# Tuning a minibinder against replication factor A protein 3

The target is replication factor A protein 3 from Ditylum brightwellii, possibly just one domain of it: MSQQQEDGEYPRLNSKMIQTDHSHIGSIISVIGSVVSNDGSVVTLRCADGGNARIAVDPSFDTQAGSVVEIVGLLESDRSVQHFVTREIGSDFDMEVYNSMLVDVHHNPKFAEYF

The starting design is a 64-residue minibinder: MLRLKDYFYKNPDGPHDLVEAYEIAKDWASNGSISREETIEILKEKFGMDEEEADDFIDLVAEA

The predicted pose of the binder on its target:
């Protein structure tokens, strides 16, 4: 375990946050979604908000299409995420609930003020 | 005290715990099948929240 938590303190982002959040470029982030496709070097992940993220992977990445996973990786200036770690989440995960909470925590000034 | 933001970052199972905790608090807010005090105790017992954290989480979910 590092300073405060086992996973460190990295932001959990959906696709809109990945595409628009300049402050995390060059930082390690977490994104949850379902694997749409893998062309051998880029995985398309459908995120909790229904948008897509591009995950740059090496050939050893073997997650199946349809799998719901958490990707931890480096947010690049081109808005792709360089893959570091995959954790299986499971198909019973409620993306809509997760995204609603994520948006509230990240964007509601009242919650940001107290948390 | 655990901030809700820190809860997401600290727990490797955080996404599953969050969804379950959100659903428990939503059931109280929508149905009232158990008291707010009982809901707080469930959140403390199952997810390691303290009372203030559970109380704040319930309010957050009720606003959503």
């Amino acid at each position: 375990m590092s300073q405060q938590q086992e996973d460190g303190e990295y932001p959990r982002l959906n696709s809109k946050m990945i595409q628009t959040d300049h402050s995390h470029i060059g930082s390690i982030i977490s994104v949850i979604g379902s694997v749409v496709s893998n062309d051998g070097s880029v995985v398309t992940l459908r995120c909790a908000d229904g948008g897509n993220a591009r995950i740059a992977v090496d050939p050893s990445f073997d997650t199946q299409a349809g799998s719901v996973v958490e990707i931890v990786g480096l947010l690049e200036s081109d808005r792709s995420v360089q893959h570091f770690v995959t954790r299986e989440i499971g198909s019973d995960f409620d993306m809509e609930v997760y995204n609603s909470m994520l948006v509230d925590v990240h964007h509601n000034p009242k919650f940001a003020e107290y948390f | 005290m655990l901030r809700l933001k820190d809860y997401f970052y600290k727990n490797p199972d955080g996404p599953h715990d969050l969804v379950e905790a959100y659903e428990i608090a939503k059931d109280w807010a929508s149905n009232g099948s158990i008291s707010r005090e009982e809901t707080i105790e469930i959140l403390k017992e199952k997810f390691g929240m303290d009372e203030e954290e559970a109380d704040d989480f319930i309010d957050l979910v009720a606003e959503a």

The site combines a helical stretch of the target around V97, Y98 and M101 with nearby I32, I89 and F93, the aromatic F111, and charged residues including E9, R12 and D94. The binder approaches with helices 1, 2 and 4.

All structures and binding changes here are computed by a model, not measured. Each trial mutates the current lead, initially the starting design.

## Trial 1

What do R3->G, D6->E and K10->Q do in helix 1?

Prediction: Computed binding stays about level, and the lead is unchanged. Binder D6 sits near the like-charged target E9, whereas E6 makes a backbone hydrogen bond with it, to no evident benefit. Positions 3 and 10 have little or no target contact.

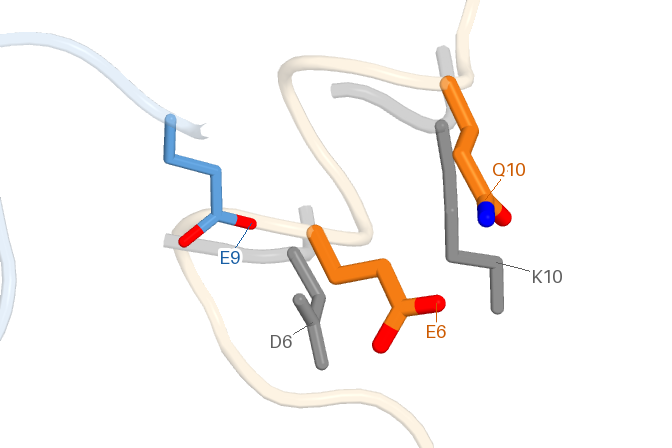
D6->E and K10->Q near target E9, with old side chains gray, new ones orange and target residues blue. The close-ups each come from a single predicted structure, whose polar contacts are dashed; the description keeps to bonds found in a majority of the models.

## Trial 2

How about L18->M and E23->Q in helix 2, with G32->P in a loop?

Prediction: The modelled interaction gets stronger, making this the current lead. Leucine 18 touches only target M101, while the longer, flexible methionine also reaches R12 and F115. Glutamine 23 removes a negative charge beside target D94. Either could help. Proline 32 makes no contact, though helix 4 picks up target Y114.

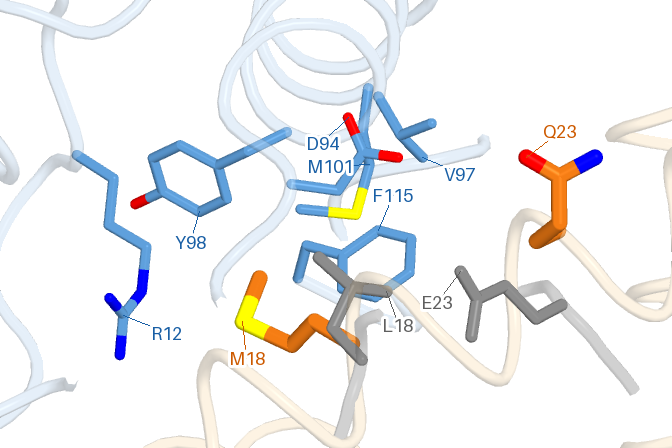
L18->M and E23->Q with target R12, D94, V97, M101 and F115.

## Trial 3

What happens with F57->Q and L60->I in helix 4?

Prediction: The design ranks worse and is dropped. Glutamine 57 keeps target F115 but loses Y114, and isoleucine 60 loses target K110. Putting a polar amide where a ring met two target rings may be the cost.

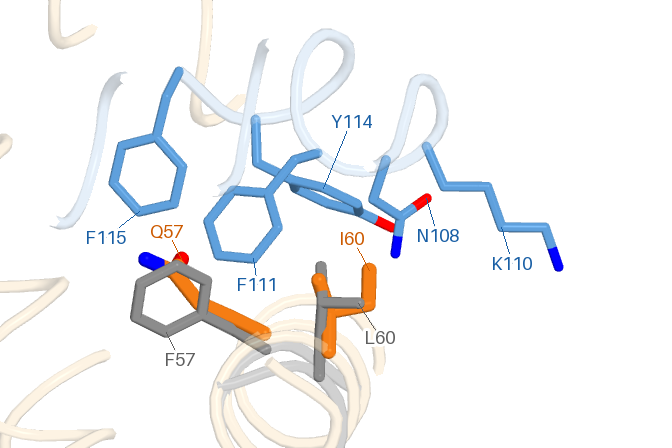
F57->Q and L60->I with target K110, F111, Y114 and F115.

## Trial 4

What about F8->V in helix 1 and H16->L in helix 2?

Prediction: Computed binding goes down, so neither is kept. Binder H16 lies against target I89 and F93, hydrogen bonding to the I89 backbone and D92. Leucine cannot make those bonds and merely grazes target R12. Valine 8 loses target F115, and the binder shifts.

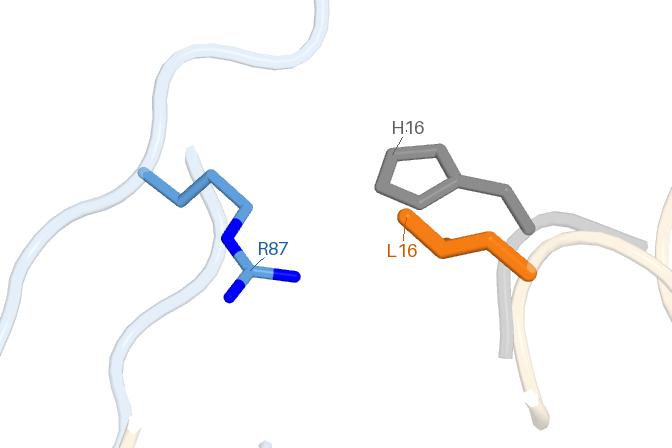
H16->L near target R87, with the old binder overlaid on the new pose.

## Trial 5

How do V19->K and Y22->F fare in helix 2?

Prediction: The design ranks far worse and is discarded. The model finds no reliable placement, so explanations rest on the old contacts. Binder V19 nestles among target F93, V97 and Y98, probably a poor home for a charge. Phenylalanine 22 lacks the hydroxyl that lets tyrosine bond to target D104.

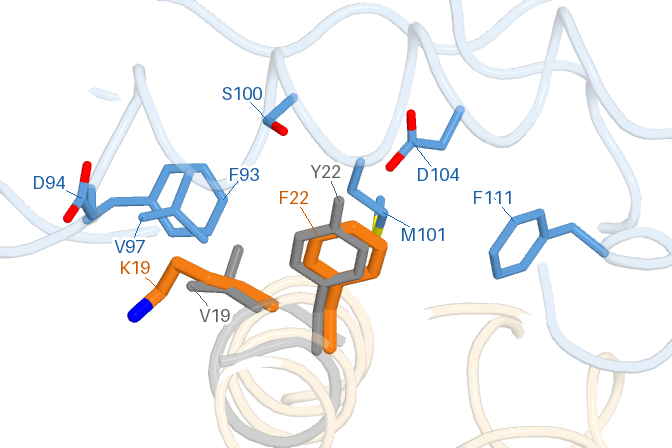
V19->K and Y22->F with target F93, V97, M101 and D104.

## Trial 6

What follows from K5->P and F8->H in helix 1?

Prediction: The ranking hardly moves, and the lead stays. Both positions lose target F115, the salt bridge from binder K5 to target E9 disappears, and the binder shifts, bringing its A64 against target D104. These helix 1 contacts seem dispensable here, hinting that H16->L was the costlier mutation in trial 4.

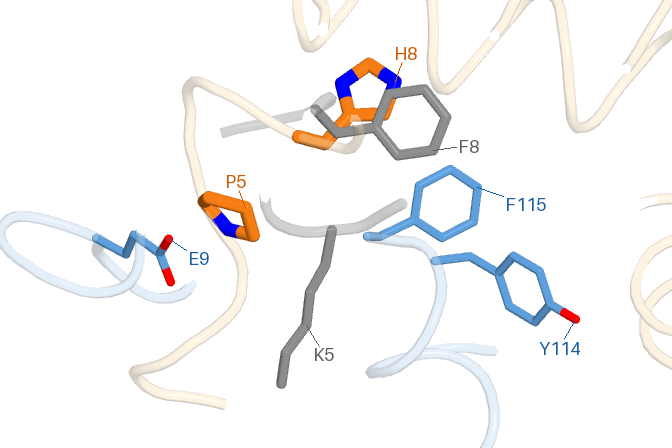
K5->P and F8->H with target E9, Y114 and F115, the old binder overlaid on the new pose.

## Trial 7

What do P15->E and M18->W do in helix 2?

Prediction: The modelled interaction gets much weaker, with no trustworthy pose, and both are dropped. Binder P15 rests on target I32, I89 and F93, a greasy patch ill suited to glutamate. Tryptophan may also be too bulky for methionine's place among target R12, M101 and F115.

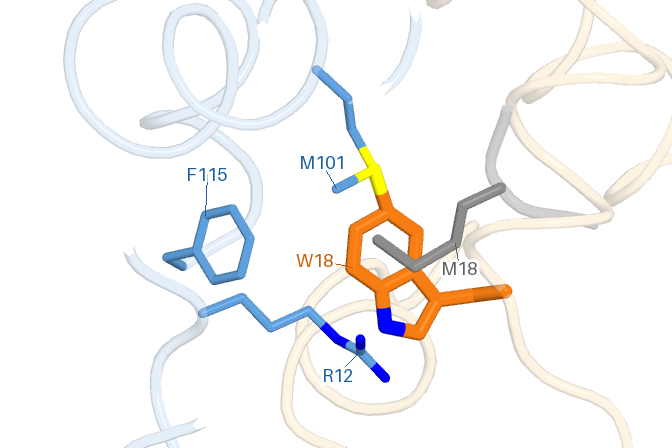
M18->W with target R12, M101 and F115.

## Trial 8

How about Y22->I in helix 2 and L60->E in helix 4?

Prediction: This pair ranks worse and is not kept. The pose is again uncertain. Isoleucine cannot reproduce tyrosine's hydrogen bond to target D104, and glutamate brings charge where leucine met target F111 and Y114.

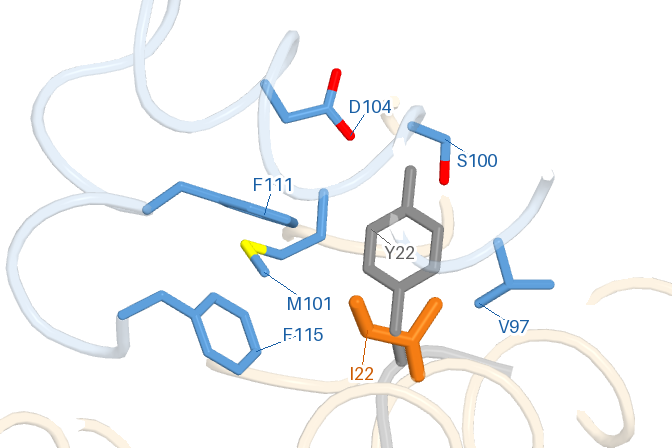
Y22->I with target V97, S100, M101, D104 and F111.

## Trial 9

What happens with Y7->F in helix 1 and A21->V in helix 2?

Prediction: Computed binding goes up, giving a new current lead. Position 7 stays off the interface, but valine 21 reaches target F115, which alanine did not. That added hydrophobic packing may outweigh contacts lost elsewhere with target R12, F111 and Y114.

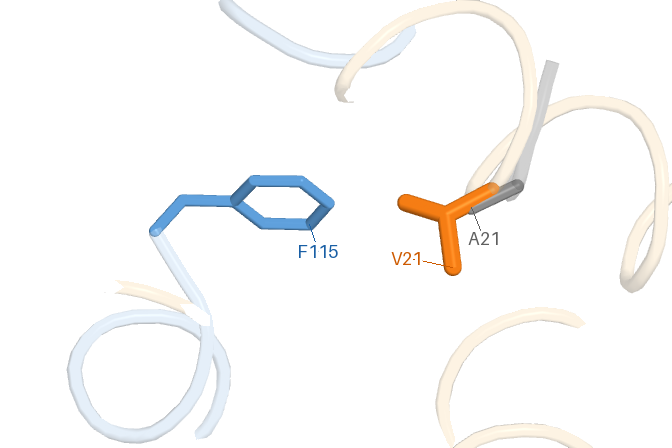
A21->V with target F115.

## Trial 10

What about Y22->E in helix 2 and E53->Y in helix 4?

Prediction: The modelled interaction gets weaker, so the lead stands. Glutamate 22 still touches target V97 and M101, but replaces a hydrogen bond to D104 with a like charge. Tyrosine 53 packs more closely against target Y114, apparently without compensating.

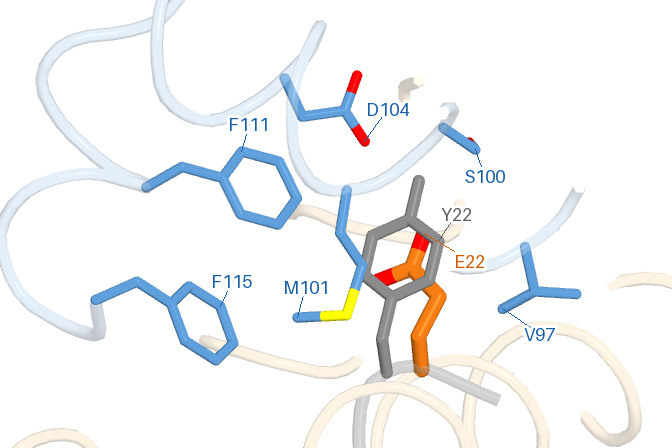
Y22->E with target V97, S100, M101 and D104.

## Trial 11

How do L2->S in the opening loop and Y9->D in helix 1 fare?

Prediction: The design ranks far better and becomes the current lead. Leucine 2 had no steady contact, while small, polar serine touches target E113 and hydrogen bonds to its backbone. Aspartate 9 gives up tyrosine's contact with target E9. Binder Y22 also gains a bond to the target S100 backbone, and binder E53 settles against target Y114. The two mutations' shares cannot be separated.

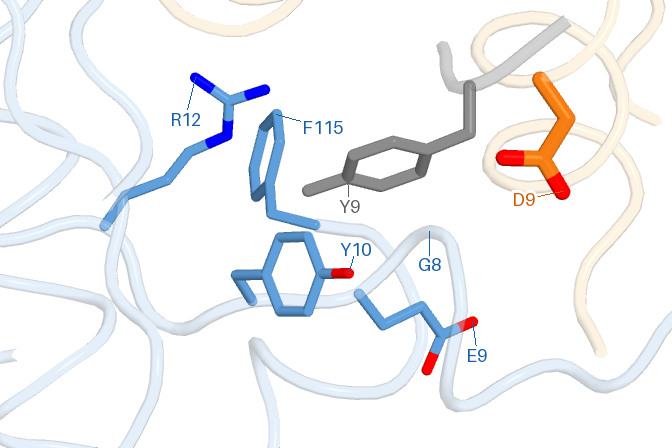
Y9->D with target G8, E9, Y10, R12 and F115.

## Trial 12

What follows from K10->Q in helix 1, I34->L in a loop and E53->G in helix 4?

Prediction: Computed binding goes down sharply, and all are dropped. Of these positions only 53 touches the target, and glycine all but loses its packing against Y114. Hydrogen bonds to the target backbone at S100, A112 and E113 also vanish.

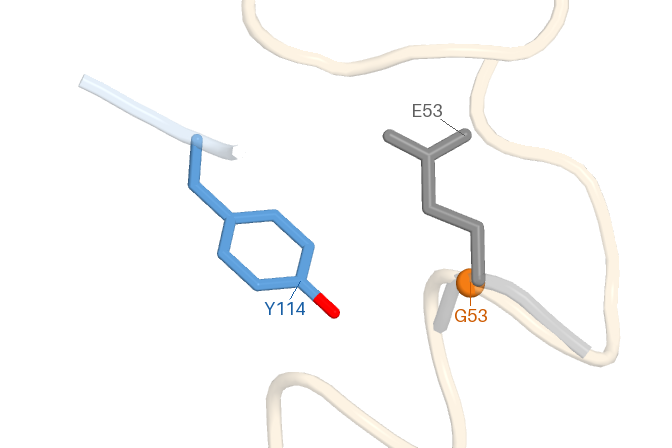
E53->G with target Y114.

## Trial 13

What do L4->F in helix 1, Q23->S in helix 2 and E53->A in helix 4 do?

Prediction: The result ranks far worse, leaving the lead in place. Phenylalanine 4 keeps target Y114 and adds E113, but binder S2 loses E113, perhaps crowded out. The shorter serine 23 and alanine 53 only brush target V97 and Y114, respectively.

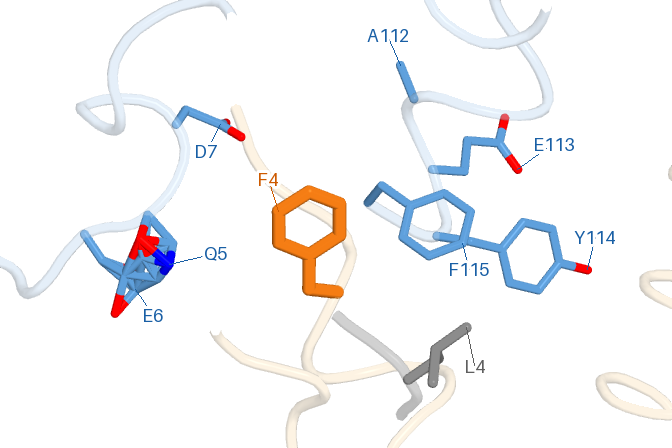
L4->F with target A112, E113, Y114 and F115, the old binder overlaid on the new pose.

## Trial 14

How about the loop mutations S33->E and S35->T?

Prediction: Computed binding is essentially unchanged, as is the lead. Neither position contacts the target before or after.

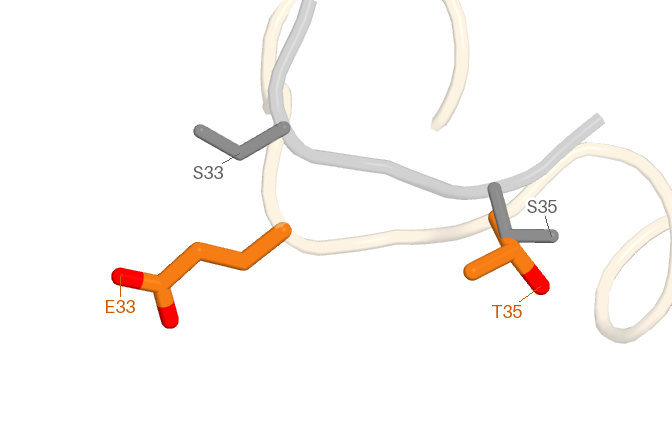
S33->E and S35->T, with no target residue close enough to draw.

## Trial 15

What happens with D50->T in a loop and E53->G in helix 4?

Prediction: The modelled interaction becomes much weaker, so neither is kept. Position 50 makes no target contact. Glycine 53 again nearly lets go of target Y114, and new packing there from binder M49 does not appear to make up for it.

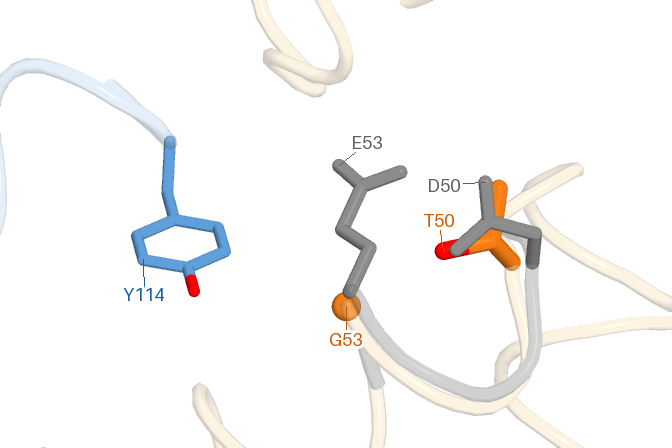
D50->T and E53->G with target Y114.

## Trial 16

What about D13->N in a loop, paired with E53->G?

Prediction: This also ranks far worse and is dropped. Position 13 is off the interface, and binder contact with target Y114 changes as before. Although never tested alone, E53->G is the common factor in these drops. Glycine removes the packing side chain and may loosen helix 4.

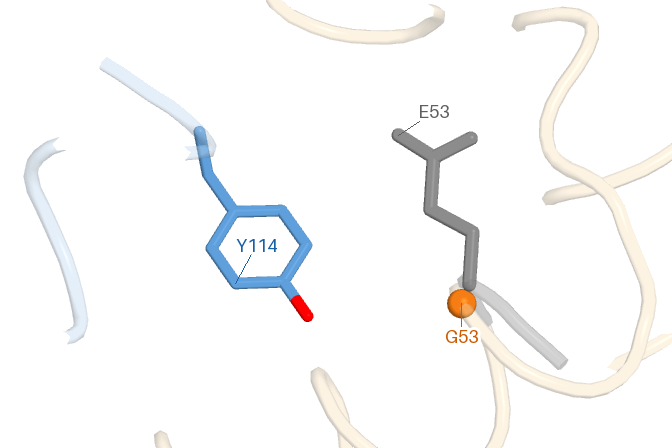
E53->G with target Y114.

## Trial 17

How do M18->I and Q23->E fare in helix 2?

Prediction: Computed binding falls steeply, and the lead holds. Isoleucine 18 keeps methionine's partners and adds target Y98, but glutamate 23 restores the like charge beside target D94. Binder Y22 also loses its bond to target S100. Repulsion is a plausible cause, though the branched isoleucine may contribute.

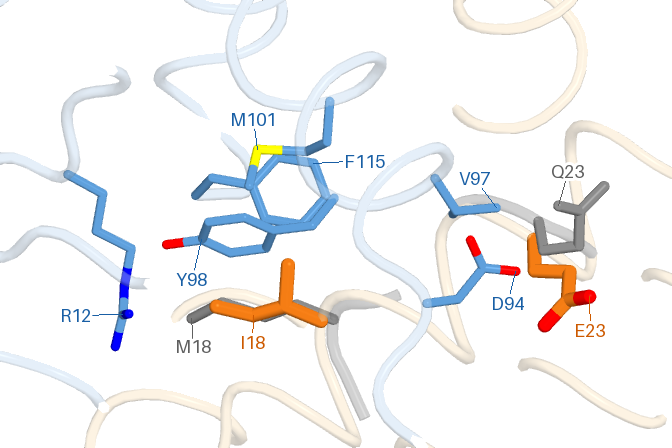
M18->I and Q23->E with target R12, D94, V97, Y98, M101 and F115.

## What this target wants

The best design comes from trial 11: MSRLKDFFDKNPDGPHDMVEVYQIAKDWASNPSISREETIEILKEKFGMDEEEADDFIDLVAEA

It carries L2->S, Y7->F, Y9->D, L18->M, A21->V, E23->Q and G32->P, and ranks far better than the start, with a confidently predicted interface.

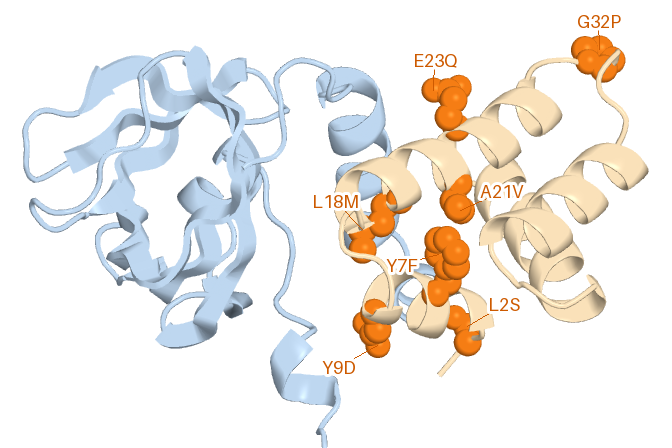
The final complex, target pale blue and binder pale orange, with mutated side chains as orange spheres.

In helix 2, the predictions favor compact nonpolar residues at 15 and 19 against the target patch around F93, flexible methionine at 18, and valine at 21. They also favor side chains that both pack and hydrogen bond: H16 at target I89, F93 and D92, and Y22 at target S100, M101 and D104. Position 23, near target D94, appears to suit neutral glutamine.

Against the target's aromatic tail of F111, Y114 and F115, the model prefers hydrophobic binder F57 and L60, plus a side chain as long as glutamate at 53. Serine at binder position 2 can bond to the target E113 backbone.

The predictions argue against acids facing target D94 or D104, charges on the hydrophobic patches, tryptophan at 18, and glycine or alanine at 53. Since these mutations came in groups, each preference remains an inference.